# Editing a minibinder against a FAS1-like dehydratase domain

The target was a bacterial FAS1-like dehydratase domain-containing protein, possibly one domain of a longer chain. Its site combined an exposed strand edge with neighbouring helices and loops.

Target sequence: MSESEDTAVDTPLVTPELLANIGRQDQPRREVVTRRDIKKYAISTGTTIPRYLSGDEAPPMFHVPLFWDVVGMDELSADGVSIDKLLPKFPLEKAMAGGLDITYHKPILPGDWLTATRTLTDIYEKRGRSGPLIFYEVVMEVRDDAGELVVTEKTTRILR

Starting 64-residue minibinder: MKPSVRVKASKIGGKKRYRFTFFFDDDDEFEVADVKIKGDLDDEEVKQAARAILIFPRFLFGLR

Predicted complex (target, then binder):
């Protein structure tokens, strides 16, 4: 019964139960942008642009370290459970490199209060050359206190 | 080998888009990852973004 491969059907790994997780959202994380953080990031990334070195404006990619803890610092518990509550348990576990798609809507300035919210926006299956692949997408929206978008980041991950 | 980044600029819907293709080795395998950025970046801002991708690969792919 459980060992018969002859009765196997082409059953999708992305089930209705897994798809039901689409739309899950983290608790919002609010952070203040400081001139000191901008200056440190600017120096570490080697820019020569004066407004970045002075901390008057954040360089590209600054939102990533600003919200590192919000986007799921992976920390294993004593039982090995991931602390990223946004994600369900997937039936494939081997991570492959995916991608990021980032849109900047307006500059990030010292004194800004920014709020990041992550949503699990898609889960889908594709057939790879060596078997099935599962893709999932997480969208992070970063907004200012007026509710206007500052950064949108889509992360795509691939499991096999 | 050392990680490297290749940048390609294009226009989509009248807005500039930059595709950073990141090449690196991870545990005996050659890996390729893309970072796509939409925004009005000048040449120095594009170079800065490429440096950031090369400096912070761990937040993209692992622990830090």
């Amino acid at each position: 019964m459980s060992e018969s491969e002859d009765t196997a059907v082409d059953t999708p790994l992305v089930t209705p139960e897994l798809l039901a997780n689409i739309g899950r959202q983290d608790q919002p994380r609010r952070e203040v942008v400081t001139r000191r953080d901008i200056k440190k990031y600017a120096i570490s990334t080697g820019t020569t642009i004066p407004r970045y070195l002075s901390g008057d404006e954040a360089p590209p990619m600054f939102h990533v370290p600003l919200f590192w803890d919000v986007v799921g610092m992976d920390e294993l518990s004593a039982d090995g459970v991931s602390i990223d509550k946004l994600l369900p348990k997937f039936p494939l576990e081997k991570a492959m490199a995916g991608g990021l798609d980032i849109t900047y809507h307006k500059p990030i300035l010292p004194g800004d209060w920014l709020t990041a919210t992550r949503t699990l926006t898609d889960i889908y299956e594709k057939r790879g050359r060596s078997g099935p692949l599962i893709f999932y997408e997480v969208v992070m929206e970063v907004r200012d206190d007026a509710g206007e978008l500052v950064v949108t980041e889509k992360t795509t991950r691939i499991l096999r | 080998m050392k990680p490297s980044v290749r940048v390609k600029a294009s226009k989509i819907g009248g807005k500039k888009r930059y595709r950073f293709t990141f090449f690196f080795d991870d545990d005996d395998e050659f890996e390729v990852a893309d970072v796509k950025i939409k925004g009005d970046l000048d040449d120095e801002e594009v170079k800065q973004a490429a440096r950031a991708i090369l400096i912070f690969p761990r937040f993209l792919f692992g622990l830090r």

All structures were computer models, and their effects on binding were predicted rather than measured. Each candidate was made from the parent sequence, meaning the best design so far. Edited residues always belong to the binder.

## 1. Phe22 to Leu and Phe59 to Arg

Phe22, in the second strand, had no consistent target contact, while loop residue Phe59 rested against target Val64 and Trp68. The pair seemed to help predicted binding greatly, and this candidate became the parent sequence. Leu22 also lacked a consistent contact, and Arg59 kept only Trp68. Arginine can lie along an aromatic ring with its charge exposed, which may have suited this spot, but neither edit was tested alone.

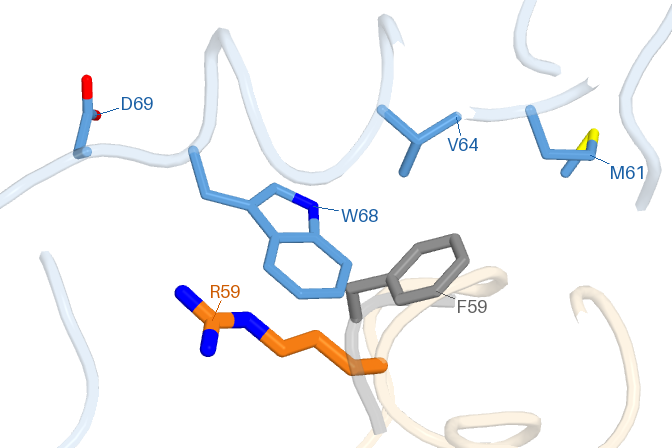
Phe59 to Arg, with the old side chain gray, the new one orange, and target Met61, Val64, Trp68 and Asp69 blue. Each close-up shows one of several predicted models, with close polar atoms joined by dashes; some don't hold up in repeat predictions, and the text doesn't count them.

## 2. Lys36 to Arg

Lys36, in the third strand, formed backbone hydrogen bonds with target Leu100 and Ile102 and lay against Asp101. The computed verdict was neutral for binding, so the parent sequence stayed. Arg36 kept these contacts and added a salt bridge to Asp101, perhaps worth little where a positive charge already sat.

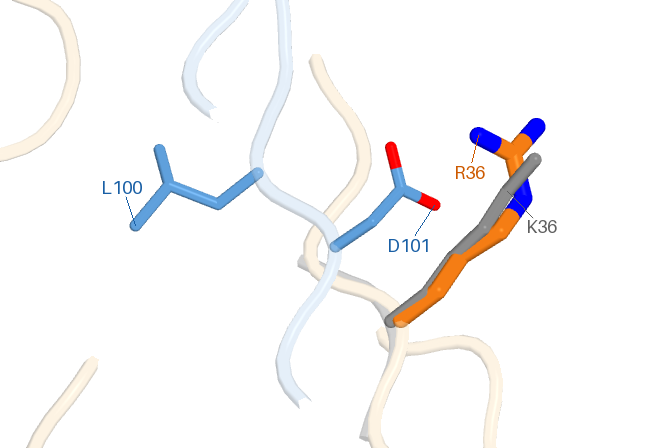
Lys36 to Arg beside target Leu100 and Asp101.

## 3. Asp34 to Tyr and Ala49 to Val

Strand residue Asp34 paired its backbone with target Leu100, and Ala49, in the helix, touched target Pro60. Together the edits were predicted to make the design bind better, and both were carried forward. Tyr34 extended the pairing to target Gly98 and covered Gly98, Gly99 and Leu100, while Val49 added target Met61. Glycines leave a strand's face open, plausibly giving the ring a flat seat, though valine may also have contributed.

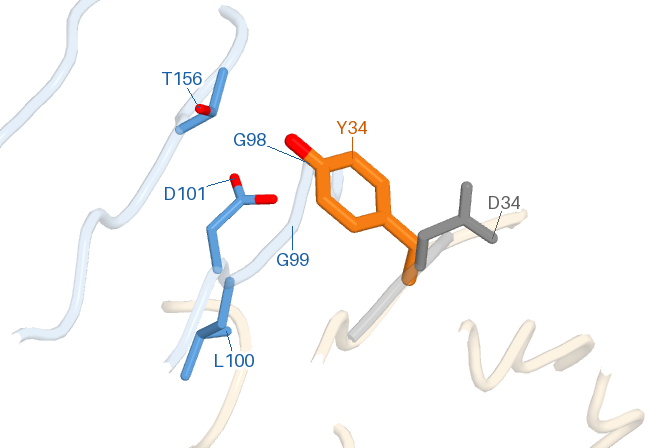
Asp34 to Tyr beside target Gly98, Gly99 and Leu100.

## 4. Glu45 to Gln

Helix residue Glu45 formed a salt bridge with target Arg51, touched Ile49 and Tyr52, and hydrogen-bonded to the latter. The edit appeared detrimental to modelled binding and was dropped. Gln45 retained only the hydrogen bond. Since glutamine is similar in size but neutral, the negative charge probably mattered.

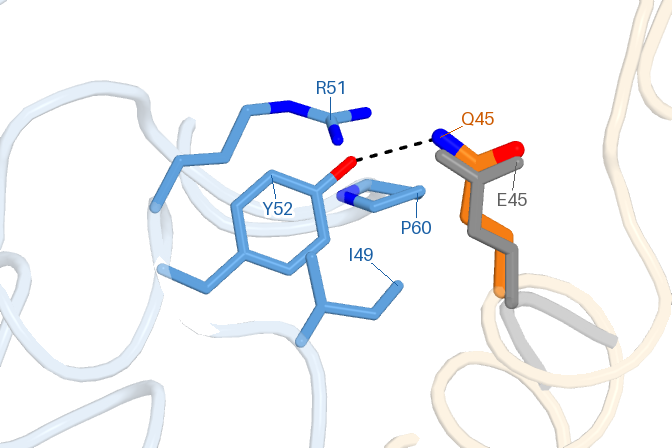
Glu45 to Gln near target Ile49, Arg51 and Tyr52.

## 5. Tyr34 to Asp and Arg59 to Phe

Tyr34 covered the target's glycine pair, and Arg59 leaned on target Trp68. With both starting residues restored, the interaction was predicted to be disfavoured, and the parent sequence stood. Phe59 still touched Trp68, but Asp34 kept only its backbone pairing with target Leu100. Losing the tyrosine ring was a plausible cause, although the two effects were not separated.

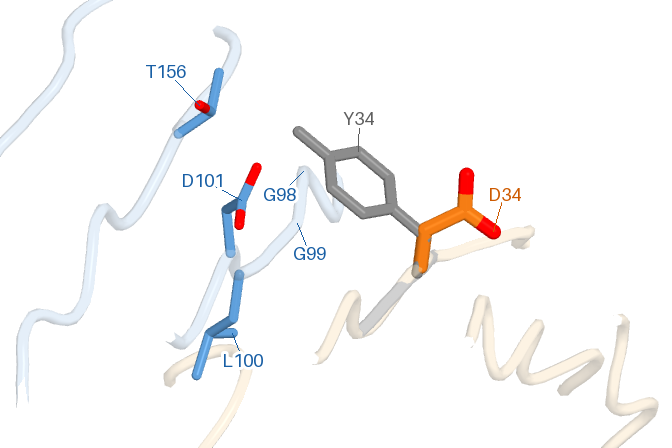
Tyr34 to Asp alongside target Gly98, Gly99 and Leu100.

## 6. Asp25 to Val and Tyr34 to Glu

Asp25, in the second strand, had no lasting target contact, whereas Tyr34 both paired with and covered the target strand. The combination was a downgrade to predicted binding and was set aside. Glu34 preserved the backbone bonds to target Gly98 and Leu100 but lost the packing, suggesting that pairing alone was not enough. Val25 gained no contact, though it could have affected the fold.

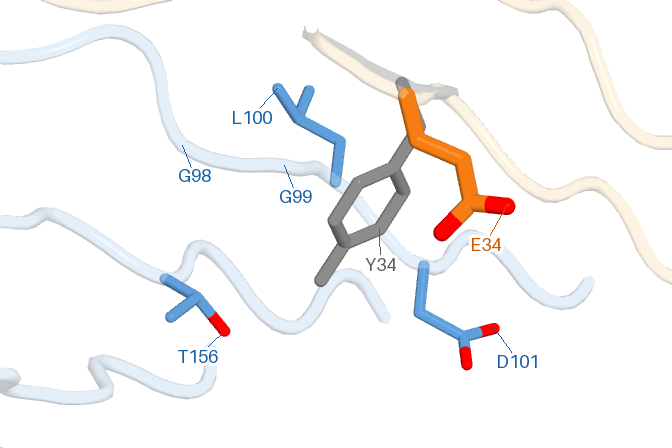
Tyr34 to Glu with target Gly98, Gly99 and Leu100.

## 7. Gln48 to Leu

Helix residue Gln48 touched target Thr45 and Thr47 and hydrogen-bonded to Thr45 and the Pro60 backbone. The edit seemed not to matter for predicted binding and was not kept. Leu48 exchanged the hydrogen bonds for contact with target Tyr52 and Pro59, so nonpolar packing may have offset the polar losses.

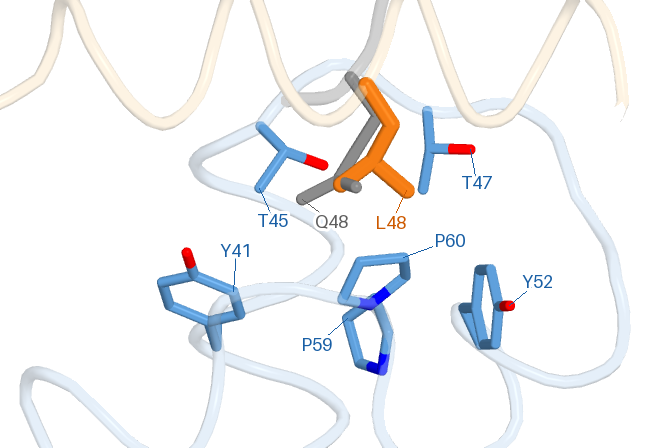
Gln48 to Leu among target Thr45, Thr47, Tyr52 and Pro59.

## 8. Phe56 to Met

Phe56, in the loop after the helix, sat against target Trp68. The computed verdict was stabilizing for binding, and the edit entered the parent sequence. Met56 reached target Tyr41, Met61 and Val64, while binder Pro57 took up contact with Trp68. A flexible side chain probably fitted this hydrophobic patch better than a rigid ring. Elsewhere, binder Tyr34 gained a hydrogen bond to target Thr156.

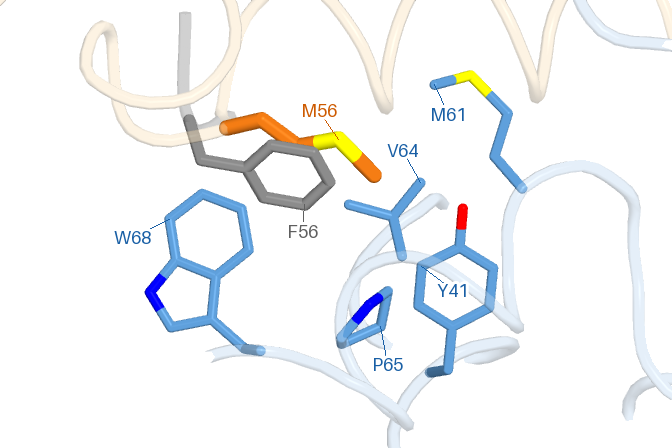
Phe56 to Met near target Tyr41, Met61, Val64 and Trp68.

## 9. Val35 to Met

Val35, in the pairing strand, touched target Met61. The edit was predicted to make the design bind far worse and was discarded. Met35 added target Leu100 and Ile102, but binder Tyr34 lost its packing against Leu100 and its bond to target Thr156. The longer side chain may have unseated its neighbour.

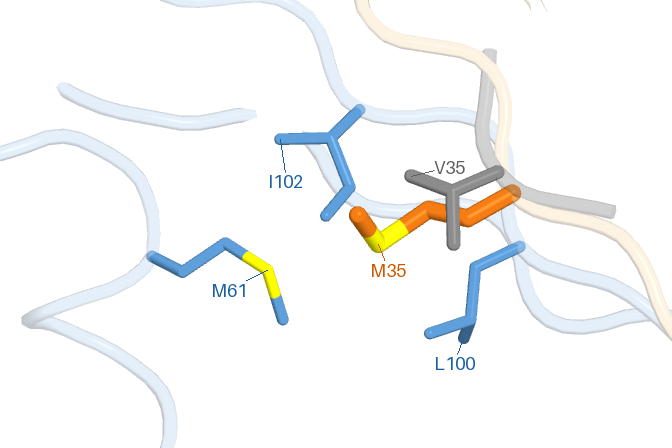
Val35 to Met beside target Met61, Leu100 and Ile102.

## 10. Tyr34 to Ala and Met56 to Tyr

Tyr34 lay over the target glycines, and Met56 contacted target Tyr41, Met61 and Val64. The pair appeared strongly detrimental to modelled binding and was not retained. Ala34 kept only backbone bonds, and Tyr56 touched target Trp68 instead of the patch, as phenylalanine had. Either loss of packing could have contributed.

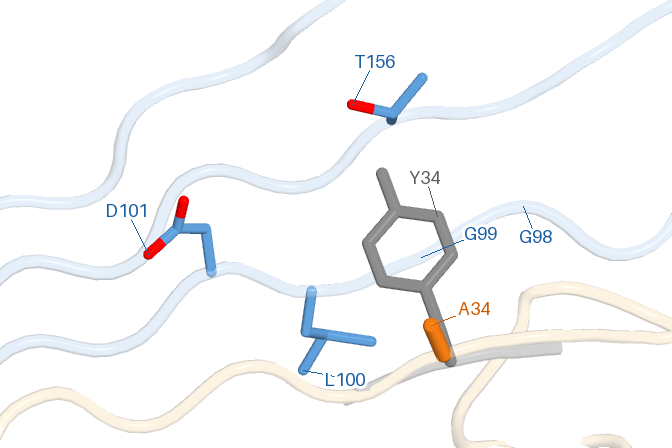
Tyr34 to Ala near target Gly98, Gly99, Leu100 and Thr156.

## 11. Tyr34 to Arg

Tyr34 spanned target Gly98 through Leu100 and hydrogen-bonded to Thr156. With arginine there, the interaction was predicted to be heavily disfavoured, leaving the parent sequence unchanged. Arg34 preserved the backbone pairing but none of the other contacts. As a lone edit, this gave the clearest evidence that the tyrosine side chain itself mattered.

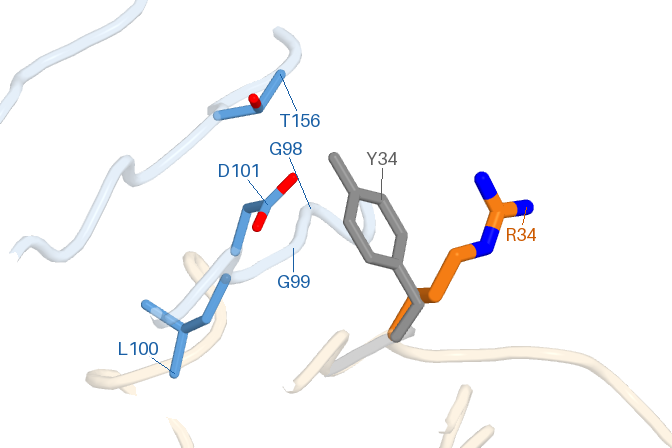
Tyr34 to Arg beside target Gly98, Gly99, Leu100 and Thr156.

## 12. Ala52 to Trp and Leu60 to Trp

Helix residue Ala52 touched target Thr45, and loop residue Leu60 met target Trp68 and Leu100. This candidate was a large downgrade to predicted binding and was dropped. Trp52 reached target Tyr41, Met61 and Val64, while Trp60 traded Leu100 for Val64 and a backbone bond to target Arg157. Binder Phe24, Glu29 and Glu31 lost contacts with target Lys94 or Ala97, so the bulk may have shifted the binder.

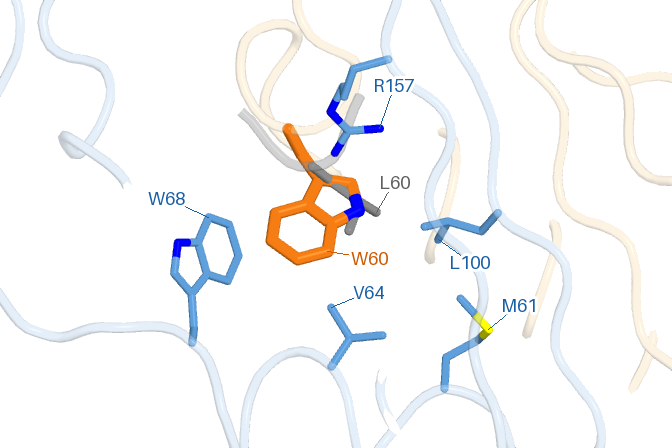
Leu60 to Trp among target Val64, Trp68, Leu100 and Arg157.

## 13. Lys36 to Glu

Lys36 lay against target Asp101 in the paired strands. Reversing its charge seemed to hurt predicted binding, so lysine stayed. Glu36 kept the backbone bonds but placed a negative charge near Asp101. Repulsion would fit both this result and the tolerance for arginine.

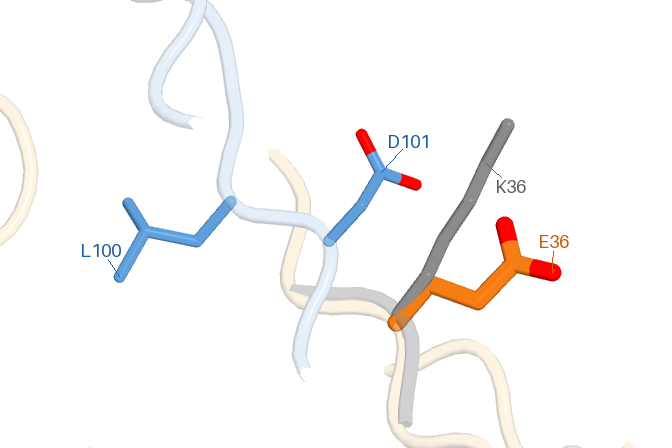
Lys36 to Glu next to target Leu100 and Asp101.

## 14. Ala33 to Thr and Ala52 to Trp

Strand residue Ala33 grazed target Ala97 and Gly98, and Ala52 rested on target Thr45. The computed verdict was strongly destabilizing for binding, and neither edit was kept. Thr33 hydrogen-bonded to the Gly98 backbone, and Trp52 again entered the patch used by binder Met56. Binder Glu29 lost its salt bridges to target Lys94 and Arg160. Both Trp52 candidates fared poorly, suggesting crowding, although that edit was never isolated.

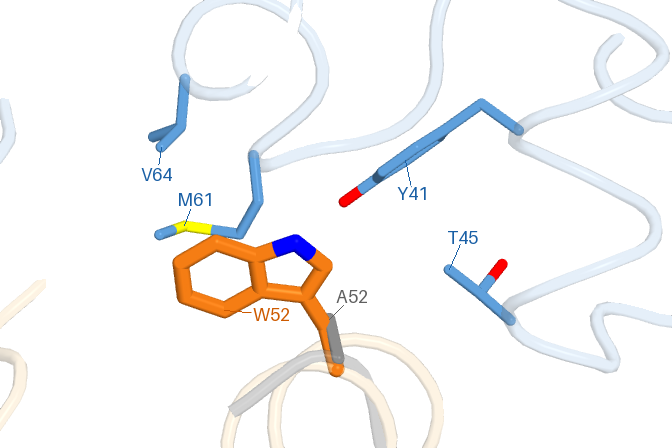
Ala52 to Trp among target Tyr41, Thr45, Met61 and Val64.

## 15. Val32 to Ile and Gly62 to Asn

Strand residue Val32 skimmed target Ala97 and Gly98, as loop residue Gly62 did target Ala95 and Arg157. The edits were predicted to make the design bind far worse and were discarded. Ile32 remained peripheral, Asn62 pressed against Ala95 and Arg157, and binder Glu29 lost its salt bridges. The loop may have needed glycine's small size or flexibility, but Ile32 could not be excluded.

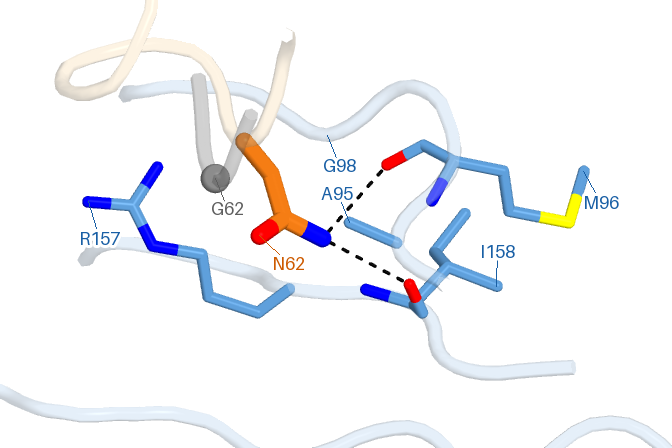
Gly62 to Asn near target Ala95, Met96 and Arg157.

## 16. Ala33 to Ile and Gln48 to Ile

Ala33 brushed target Ala97 and Gly98, while Gln48 hydrogen-bonded to target Thr45 and the Pro60 backbone. The pair appeared highly detrimental to modelled binding and was set aside. Ile33 made only faint contact, and Ile48 replaced hydrogen bonds with packing, much as the tolerated leucine had. These local contacts did not explain the drop, though binder contacts with target Lys94 and Ala97 were also lost.

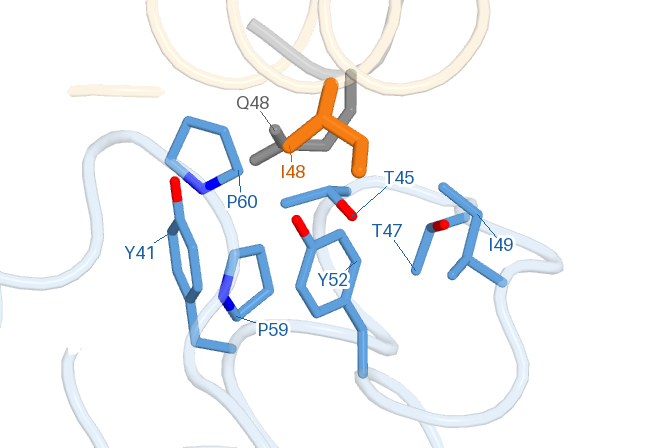
Gln48 to Ile among target Thr45, Thr47, Tyr52, Pro59 and Pro60.

## 17. Asp42 to Tyr and Arg59 to Tyr

Loop residue Asp42 just reached target Ile49, while Arg59 touched target Trp68 and made a backbone hydrogen bond to Arg157. Under these edits, the interaction was predicted to be strongly disfavoured, and the parent sequence stood. Tyr42 found no consistent partner, and Tyr59 kept Trp68 but lost the hydrogen bond. Binder Glu29 again lost its salt bridges. Either edit might have been responsible.

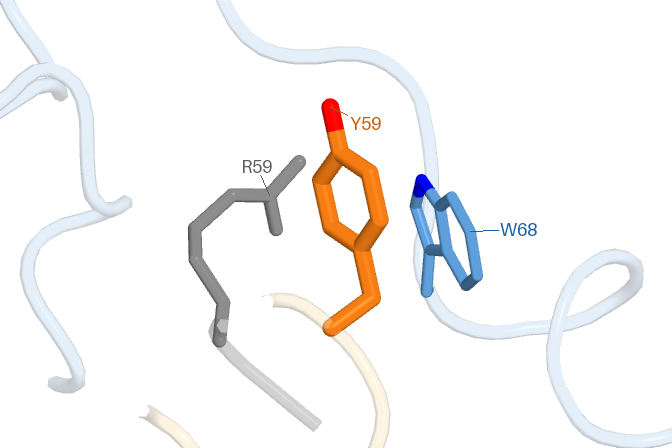
Arg59 to Tyr beside target Trp68.

## The resulting design and the target's preferences

Candidate 8 was the best overall, with far better predicted binding than the start. It carried Phe22 to Leu, Asp34 to Tyr, Ala49 to Val, Phe56 to Met and Phe59 to Arg.

Final sequence: MKPSVRVKASKIGGKKRYRFTLFFDDDDEFEVAYVKIKGDLDDEEVKQVARAILIMPRRLFGLR

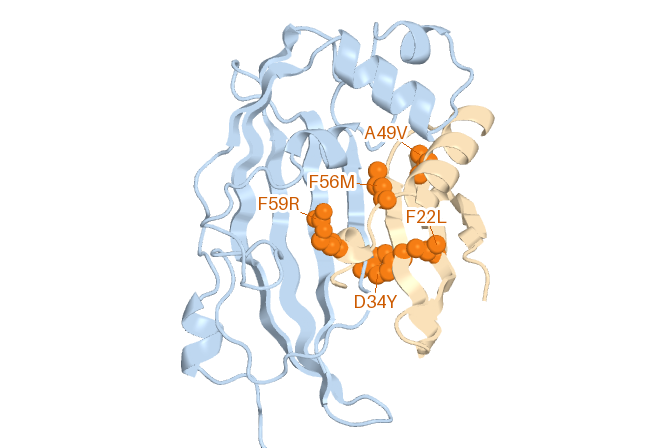
The final complex, with the target pale blue, the binder pale orange and side chains that differ from the start as orange spheres.

The predictions favoured a binder strand paired with target Gly98 through Ile102, carrying tyrosine at 34 over the glycines, compact valine at 35, and lysine or arginine at 36 beside target Asp101. They also favoured an acidic residue at binder position 45 facing target Arg51, and flexible methionine at 56 against target Tyr41, Met61 and Val64. Binder position 48 accepted glutamine or leucine, while Leu22, Val49 and Arg59 were supported only by paired edits.

The predictions argued against replacing binder Tyr34, lengthening Val35, neutralizing Glu45 or making position 36 acidic. Less certainly, they disfavoured extra bulk at binder positions 33, 52, 60 and 62, where local gains often came with lost contacts around target Lys94, Ala97 and Arg160.